Engineer: The target is a nucleotide kinase from Erysipelotrichia, possibly just one domain of it, and the binder is a 63-residue minibinder.

Target: MVKIITGKVNAGKTTTLLKTYRLDRKGDGFAAIKKMNGNEVYGYNMFHLSNDNIIPWMVHQKYFLRDFTKTGKFGPFYLNLDLLAMLESIIDELIAQRISPIYLDEVGVLEINGGGYHNILKKLLSSGLDLVITVRDDLVKPVASHFDIKDYELVQVQGEE

Starting binder: MSIDEMMSIIGAVEDMSLEELIAEQARLKEIKKNSKFDDEQEQLMFELMELVKVKIKEKEAEQ

Backbone model:
Amino acid sequence: MVKIITGKVNAGKTTTLLKTYRLDRKGDGFAAIKKMNGNEVYGYNMFHLSNDNIIPWMVHQKYFLRDFTKTGKFGPFYLNLDLLAMLESIIDELIAQRISPIYLDEVGVLEINGGGYHNILKKLLSSGLDLVITVRDDLVKPVASHFDIKDYELVQVQGEE
Amino acid sequence: MSIDEMMSIIGAVEDMSLEELIAEQARLKEIKKNSKFDDEQEQLMFELMELVKVKIKEKEAEQ
Repeated sequence: MVKIITGKVNAGKTTTLLKTYRLDRKGDGFAAIKKMNGNEVYGYNMFHLSNDNIIPWMVHQKYFLRDFTKTGKFGPFYLNLDLLAMLESIIDELIAQRISPIYLDEVGVLEINGGGYHNILKKLLSSGLDLVITVRDDLVKPVASHFDIKDYELVQVQGEE
Repeated sequence: MSIDEMMSIIGAVEDMSLEELIAEQARLKEIKKNSKFDDEQEQLMFELMELVKVKIKEKEAEQ
């Protein structure tokens, strides 16, 4: 089963994903935690749910100082490609152990374009494990179409702002 | 072009024909060329244009 937590930017999708994980007390996954420099987005850190590890994922190009050994790019952000390789290895192990549900935060245009969680998500969709993903509300149709997700539960989150 | 307009188009991309997508791509290129966007608008326009590009490729592959 696929559950899609959706809402506008800053509506609390990541918070809802984390709350769902904590209440369910099952599974594993990854959340994207925004890092700010004042009022500007510095980048994002990846938070591993089961062990609380935090690894830099994205850094905005205005702040990037060759932070990553293997580097990708998506729009104004540089991407940590060594992290993606590590995440794929972790996901392979979670699939082998049948750990469910799997939580993936911030599935969007990067994944539709074949980057980020694209390969991981395809593996998980064919694995039979339950998934909980967050998707911005305008991207739900494009994401579901690209990954051929025909049957999913939609959870709408309303922001307080 | 407003954030709300960009998000509306993003949500509608799945319903567009190949001809509509090609026309939309040309329209968005012109808007971007002639507009001054803040950081949020720039990121959203980038996402919208990438999405249109990917969808064009997908529909061309179906033919």

What does the site look like?

Analyst: The target offers nonpolar side chains at F74, P76, F77, V109, I112, L139 and P142, alongside charged or polar ones such as K62, N113, R136, D138, K141 and S145. The binder meets them with helices 1 and 3. All structures and binding effects here are computed, drawn from a model's assessment of the interface rather than from measurement.

Engineer: The first round is E50Q. The binder's E50, in helix 3, hydrogen bonds to the target's N113.

Analyst: Predicted binding is unchanged. Glutamine makes the same hydrogen bond, which suggests the negative charge is dispensable. The starting design remains the running best.

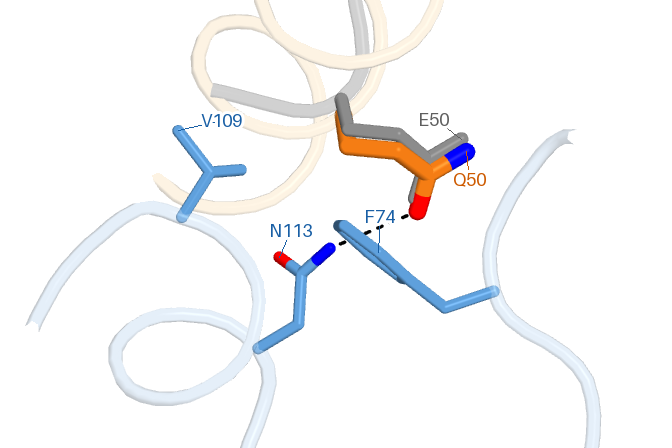
E50Q with the target's F74, V109 and N113, showing the old side chain in gray, the new one in orange and target residues in blue. The close-ups each come from a single predicted structure, whose polar contacts are dashed; only those that persist from model to model count as bonds in the text.

Engineer: What about E47D? E47, also in helix 3, rests against the target's V109 and forms a salt bridge with R136.

Analyst: That scores below the running best and is dropped. No reliable binding arrangement emerges. Aspartate keeps the charge but is one carbon shorter, so it may struggle to reach R136 while covering V109.

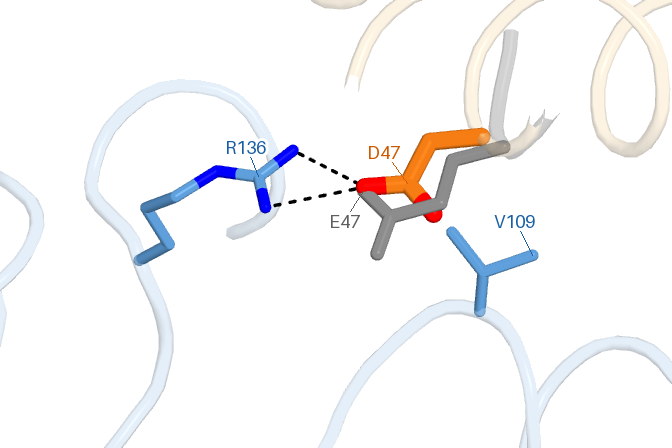
E47D with the target's V109 and R136.

Engineer: Next is Q43F in helix 3, where the glutamine only grazes the target's F77.

Analyst: Predicted binding is greatly improved, making this the running best. The new ring lies against the target's F74, P76 and F77. Aromatic rings pair well with each other and with proline, so it probably buries a nonpolar patch that glutamine leaves largely uncovered.

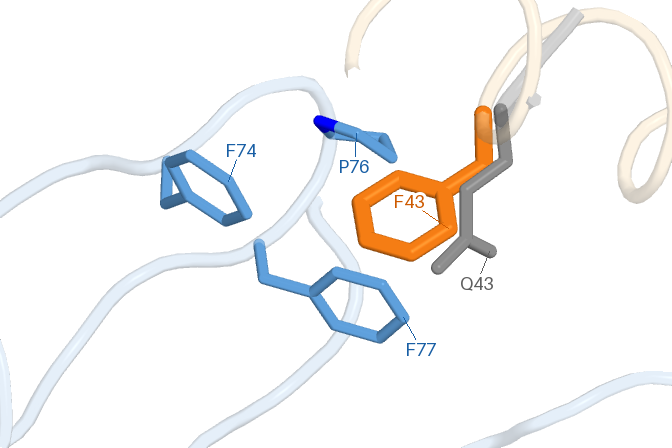
Q43F with the target's F74, P76 and F77.

Engineer: Suppose L44Y and E50V come together. L44, in helix 3, just brushes the target's R136, and E50 has its hydrogen bond to N113.

Analyst: The pair scores about level with the running best, and neither is kept. Y44 leans on R136, while V50 trades the hydrogen bond for packing against V109 and N113. The effects could be small or could cancel, but added contact evidently need not help.

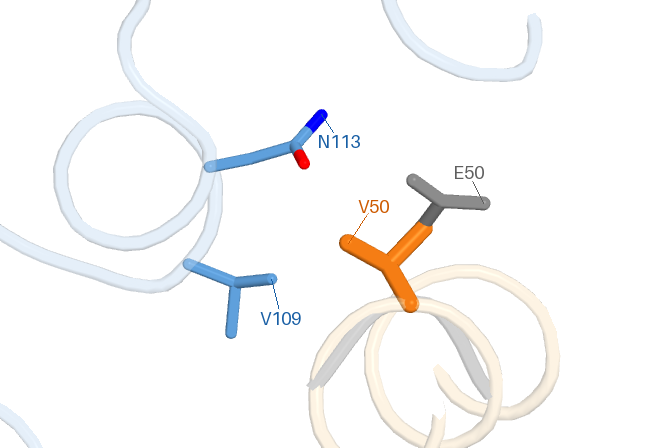
E50V with the target's V109 and N113.

Engineer: And F43A with F46M? The binder's F43 covers the target's F74, P76 and F77, while F46, a helical turn along, sits against F74 and G75.

Analyst: This design is predicted to bind far more weakly and is discarded. The model cannot place it with confidence. Losing both rings plausibly strips the cover from the target's aromatic patch, though the loss cannot be divided between the changes.

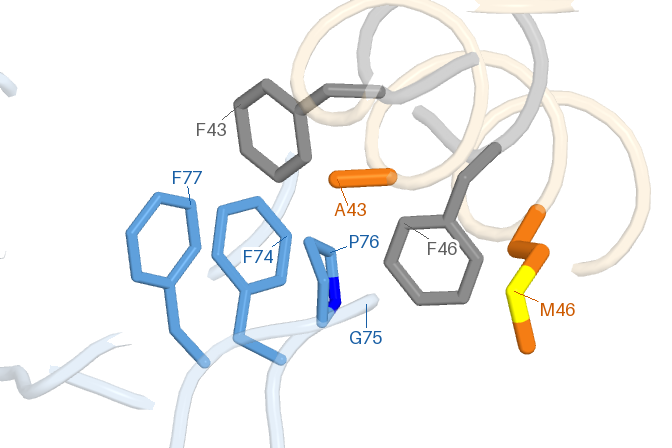
F43A and F46M with the target's F74, G75, P76 and F77.

Engineer: What does F46L do alone, replacing the ring that lies on F74 and G75?

Analyst: Predicted binding is sharply reduced, with no dependable model of the complex, so F46 stays. Leucine is hydrophobic too, which implies that size or shape matters. A flat ring may fit especially closely over the target's G75, which has no side chain in the way.

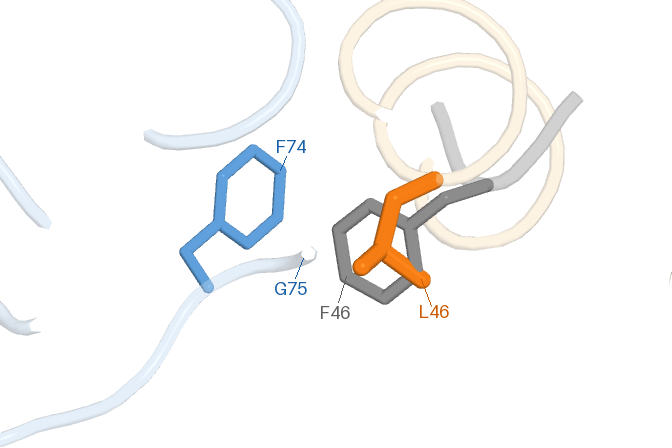
F46L with the target's F74 and G75.

Engineer: Now L44R, at the leucine that lightly touches the target's R136.

Analyst: It scores about the same as the running best and is not adopted. R44 brings its positive charge near that of R136, and the binder's E47 loses a contact it has with the target's F74. Any repulsion seems mild, perhaps because water screens it.

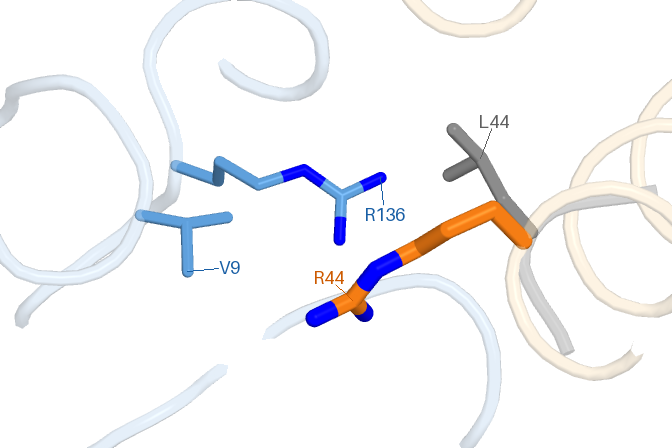
L44R with the target's V9 and R136.

Engineer: This round combines E14D with L44R. E14, in helix 1, packs against the target's K141, P142 and S145 and hydrogen bonds to S145. L44 still only skims R136.

Analyst: Together they score above the running best, and both are carried forward. D14 keeps the hydrogen bond but gives up the packing. R44 now presses against R136 despite their like charges, and E47 again leaves F74. Since L44R alone makes no difference, E14D or the combination is the likely cause. A shorter side chain might hydrogen bond with less loss of freedom, but the contacts don't explain the gain.

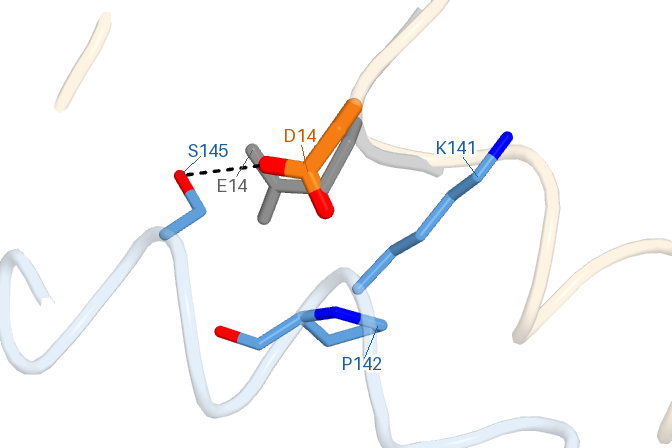
E14D with the target's K141, P142 and S145.

Engineer: How does G11Q fare? This helix 1 glycine makes only faint contact with the target's D138 and K141.

Analyst: Predicted binding is essentially unchanged, so glycine stays. Q11 settles against D138, while the binder's M7 loses contact with the target's R136. There appears to be room for a side chain, but little reward for this one.

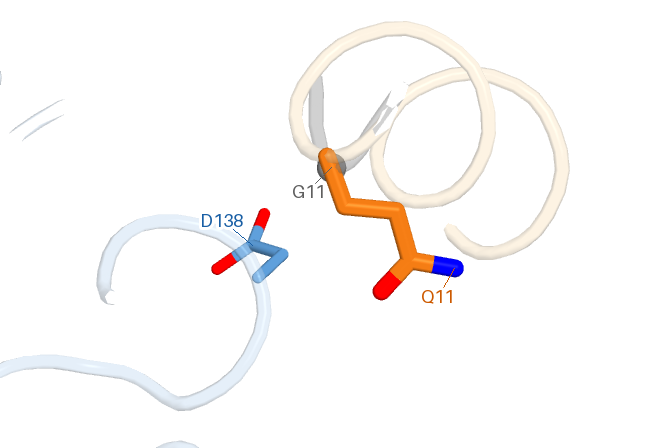
G11Q with the target's D138.

Engineer: Take D39Q with E50Q. D39, in helix 3, forms a salt bridge with the target's K62 but sits near its negatively charged E40. E50 hydrogen bonds to N113.

Analyst: The design is predicted to bind about as tightly as before, and the running best stands. Q39 packs against the target's E40 and H60, and hydrogen bonds to H60 and the backbone of V41. Q50 this time hardly reaches V109 and N113. The new bonds and relief from repulsion may offset the lost salt bridge.

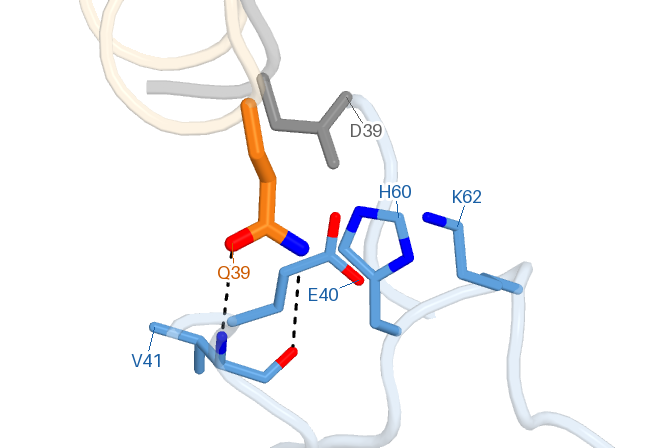
D39Q with the target's E40, V41, H60 and K62.

Engineer: What about R44L with E50M? R44 lies against the target's R136, and E50 still has N113 as its partner.

Analyst: They leave predicted binding unchanged and are set aside. L44 has little contact with R136, and M50 spreads over F74, V109 and N113. The binder's M7 also parts from R136, and D39 from E40. Arginine at 44 looks inessential here, unless the methionine is compensating.

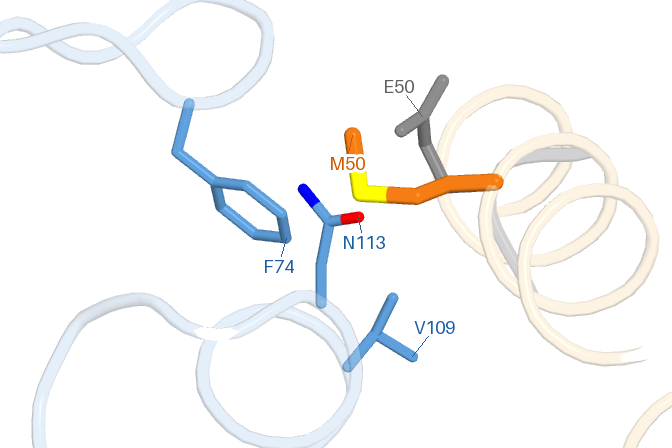
E50M with the target's F74, V109 and N113.

Engineer: Then comes F46T, again at the ring on the target's F74 and G75.

Analyst: It scores far below the running best and is rejected. T46 still touches G75 but no longer F74. The binder's E47 picks up contact with F74 and D39 moves away from E40, without making up the loss. As with leucine, the likely problem is the missing broad aromatic face.

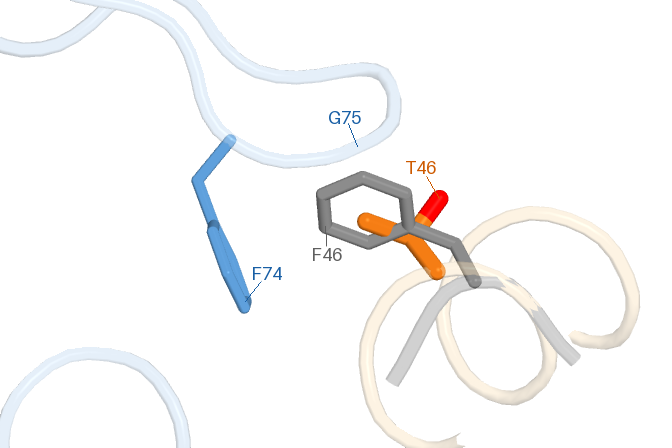
F46T with the target's F74 and G75.

Engineer: And F46V alongside E47D? That alters both the ring on F74 and G75 and the glutamate touching V109 and R136.

Analyst: Predicted binding is heavily reduced, and neither change survives. The binder's placement becomes uncertain. E47D is unfavorable alone, as are the other replacements tried singly at 46, so both shortened side chains may contribute.

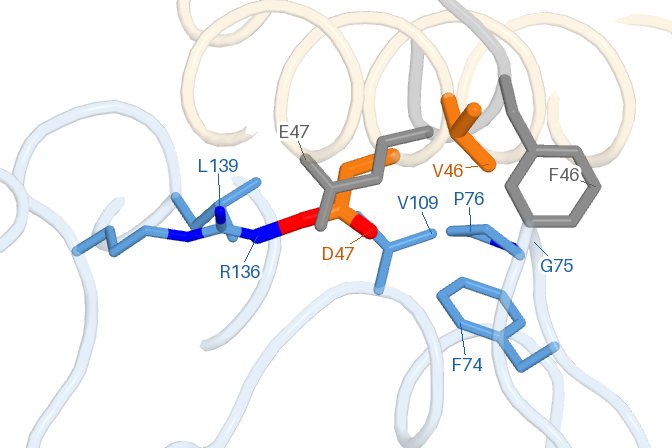
F46V and E47D with the target's F74, G75, P76, V109, R136 and L139.

Engineer: Back in helix 1, what happens with M7S? The methionine lies against the target's R136 and D138.

Analyst: The serine version is predicted to bind more tightly and becomes the running best. S7 stays against D138 and adds a hydrogen bond to it, while the binder's R44 gains a salt bridge to the same aspartate. A hydroxyl probably suits this charged spot better than a greasy chain, and the smaller residue may make room for R44.

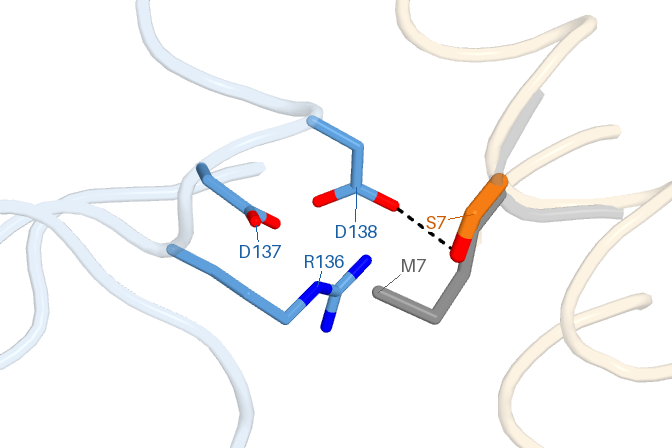
M7S with the target's R136, D137 and D138.

Engineer: What if E50A removes the group that hydrogen bonds to the target's N113?

Analyst: Predicted binding is again unchanged, and E50 is retained. Alanine scarcely touches V109 and N113. Taken with the glutamine, valine and methionine variants, this suggests the hydrogen bond adds little, perhaps because water serves N113 equally well.

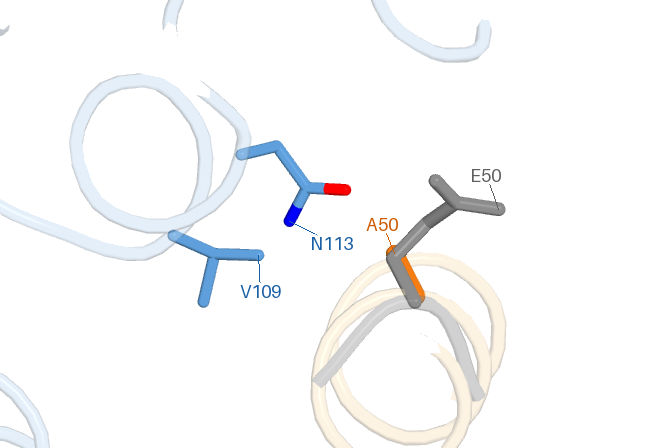
E50A with the target's V109 and N113.

Engineer: Consider L51K. This helix 3 leucine nestles against the target's I112 and P142.

Analyst: It is predicted to bind much more weakly, so leucine stays. No trustworthy bound structure results. Lysine would put a charge against nonpolar side chains, where shedding its water is probably too costly.

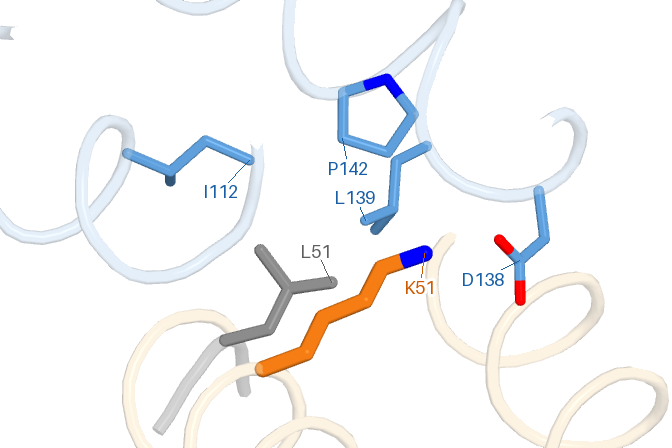
L51K with the target's I112, D138, L139 and P142.

Engineer: Which design is best overall?

Analyst: The one carrying M7S, E14D, Q43F and L44R. It scores far above the starting design, and its interface is predicted with confidence.

Final binder: MSIDEMSSIIGAVDDMSLEELIAEQARLKEIKKNSKFDDEQEFRMFELMELVKVKIKEKEAEQ

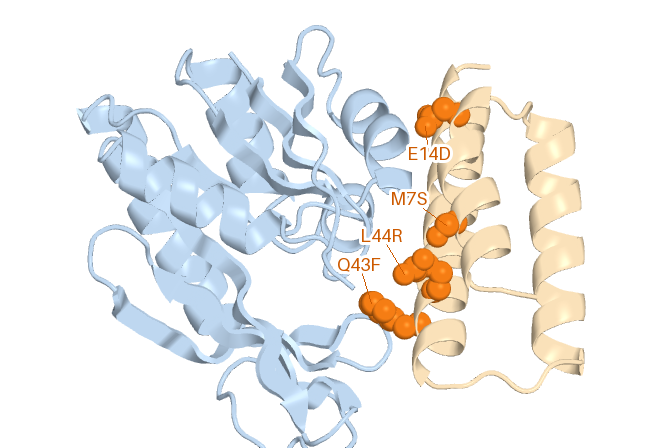
The whole final complex, with the target in pale blue, the binder in pale orange and side chains that differ from the start as orange spheres.

Engineer: So what does this target want from a binder?

Analyst: The predictions favor a nonpolar core on binder helix 3: phenylalanines at 43 and 46 over the target's F74 to F77 stretch, and leucine at 51 against I112 and P142. Beside them, position 47 prefers glutamate, long enough to pair with the target's R136.

On helix 1, they favor short polar residues: serine at 7 for the target's D138, and aspartate at 14 for S145, the latter seen only in designs that descend from its pairing with R44. That arginine can bridge to D138 once serine is in place. Binder position 50 is tolerant, and 11 and 39 appear to accept glutamine. The changes to avoid, by these predictions, are losing the ring at 46, shortening the acid at 47 and putting a charge such as lysine at 51.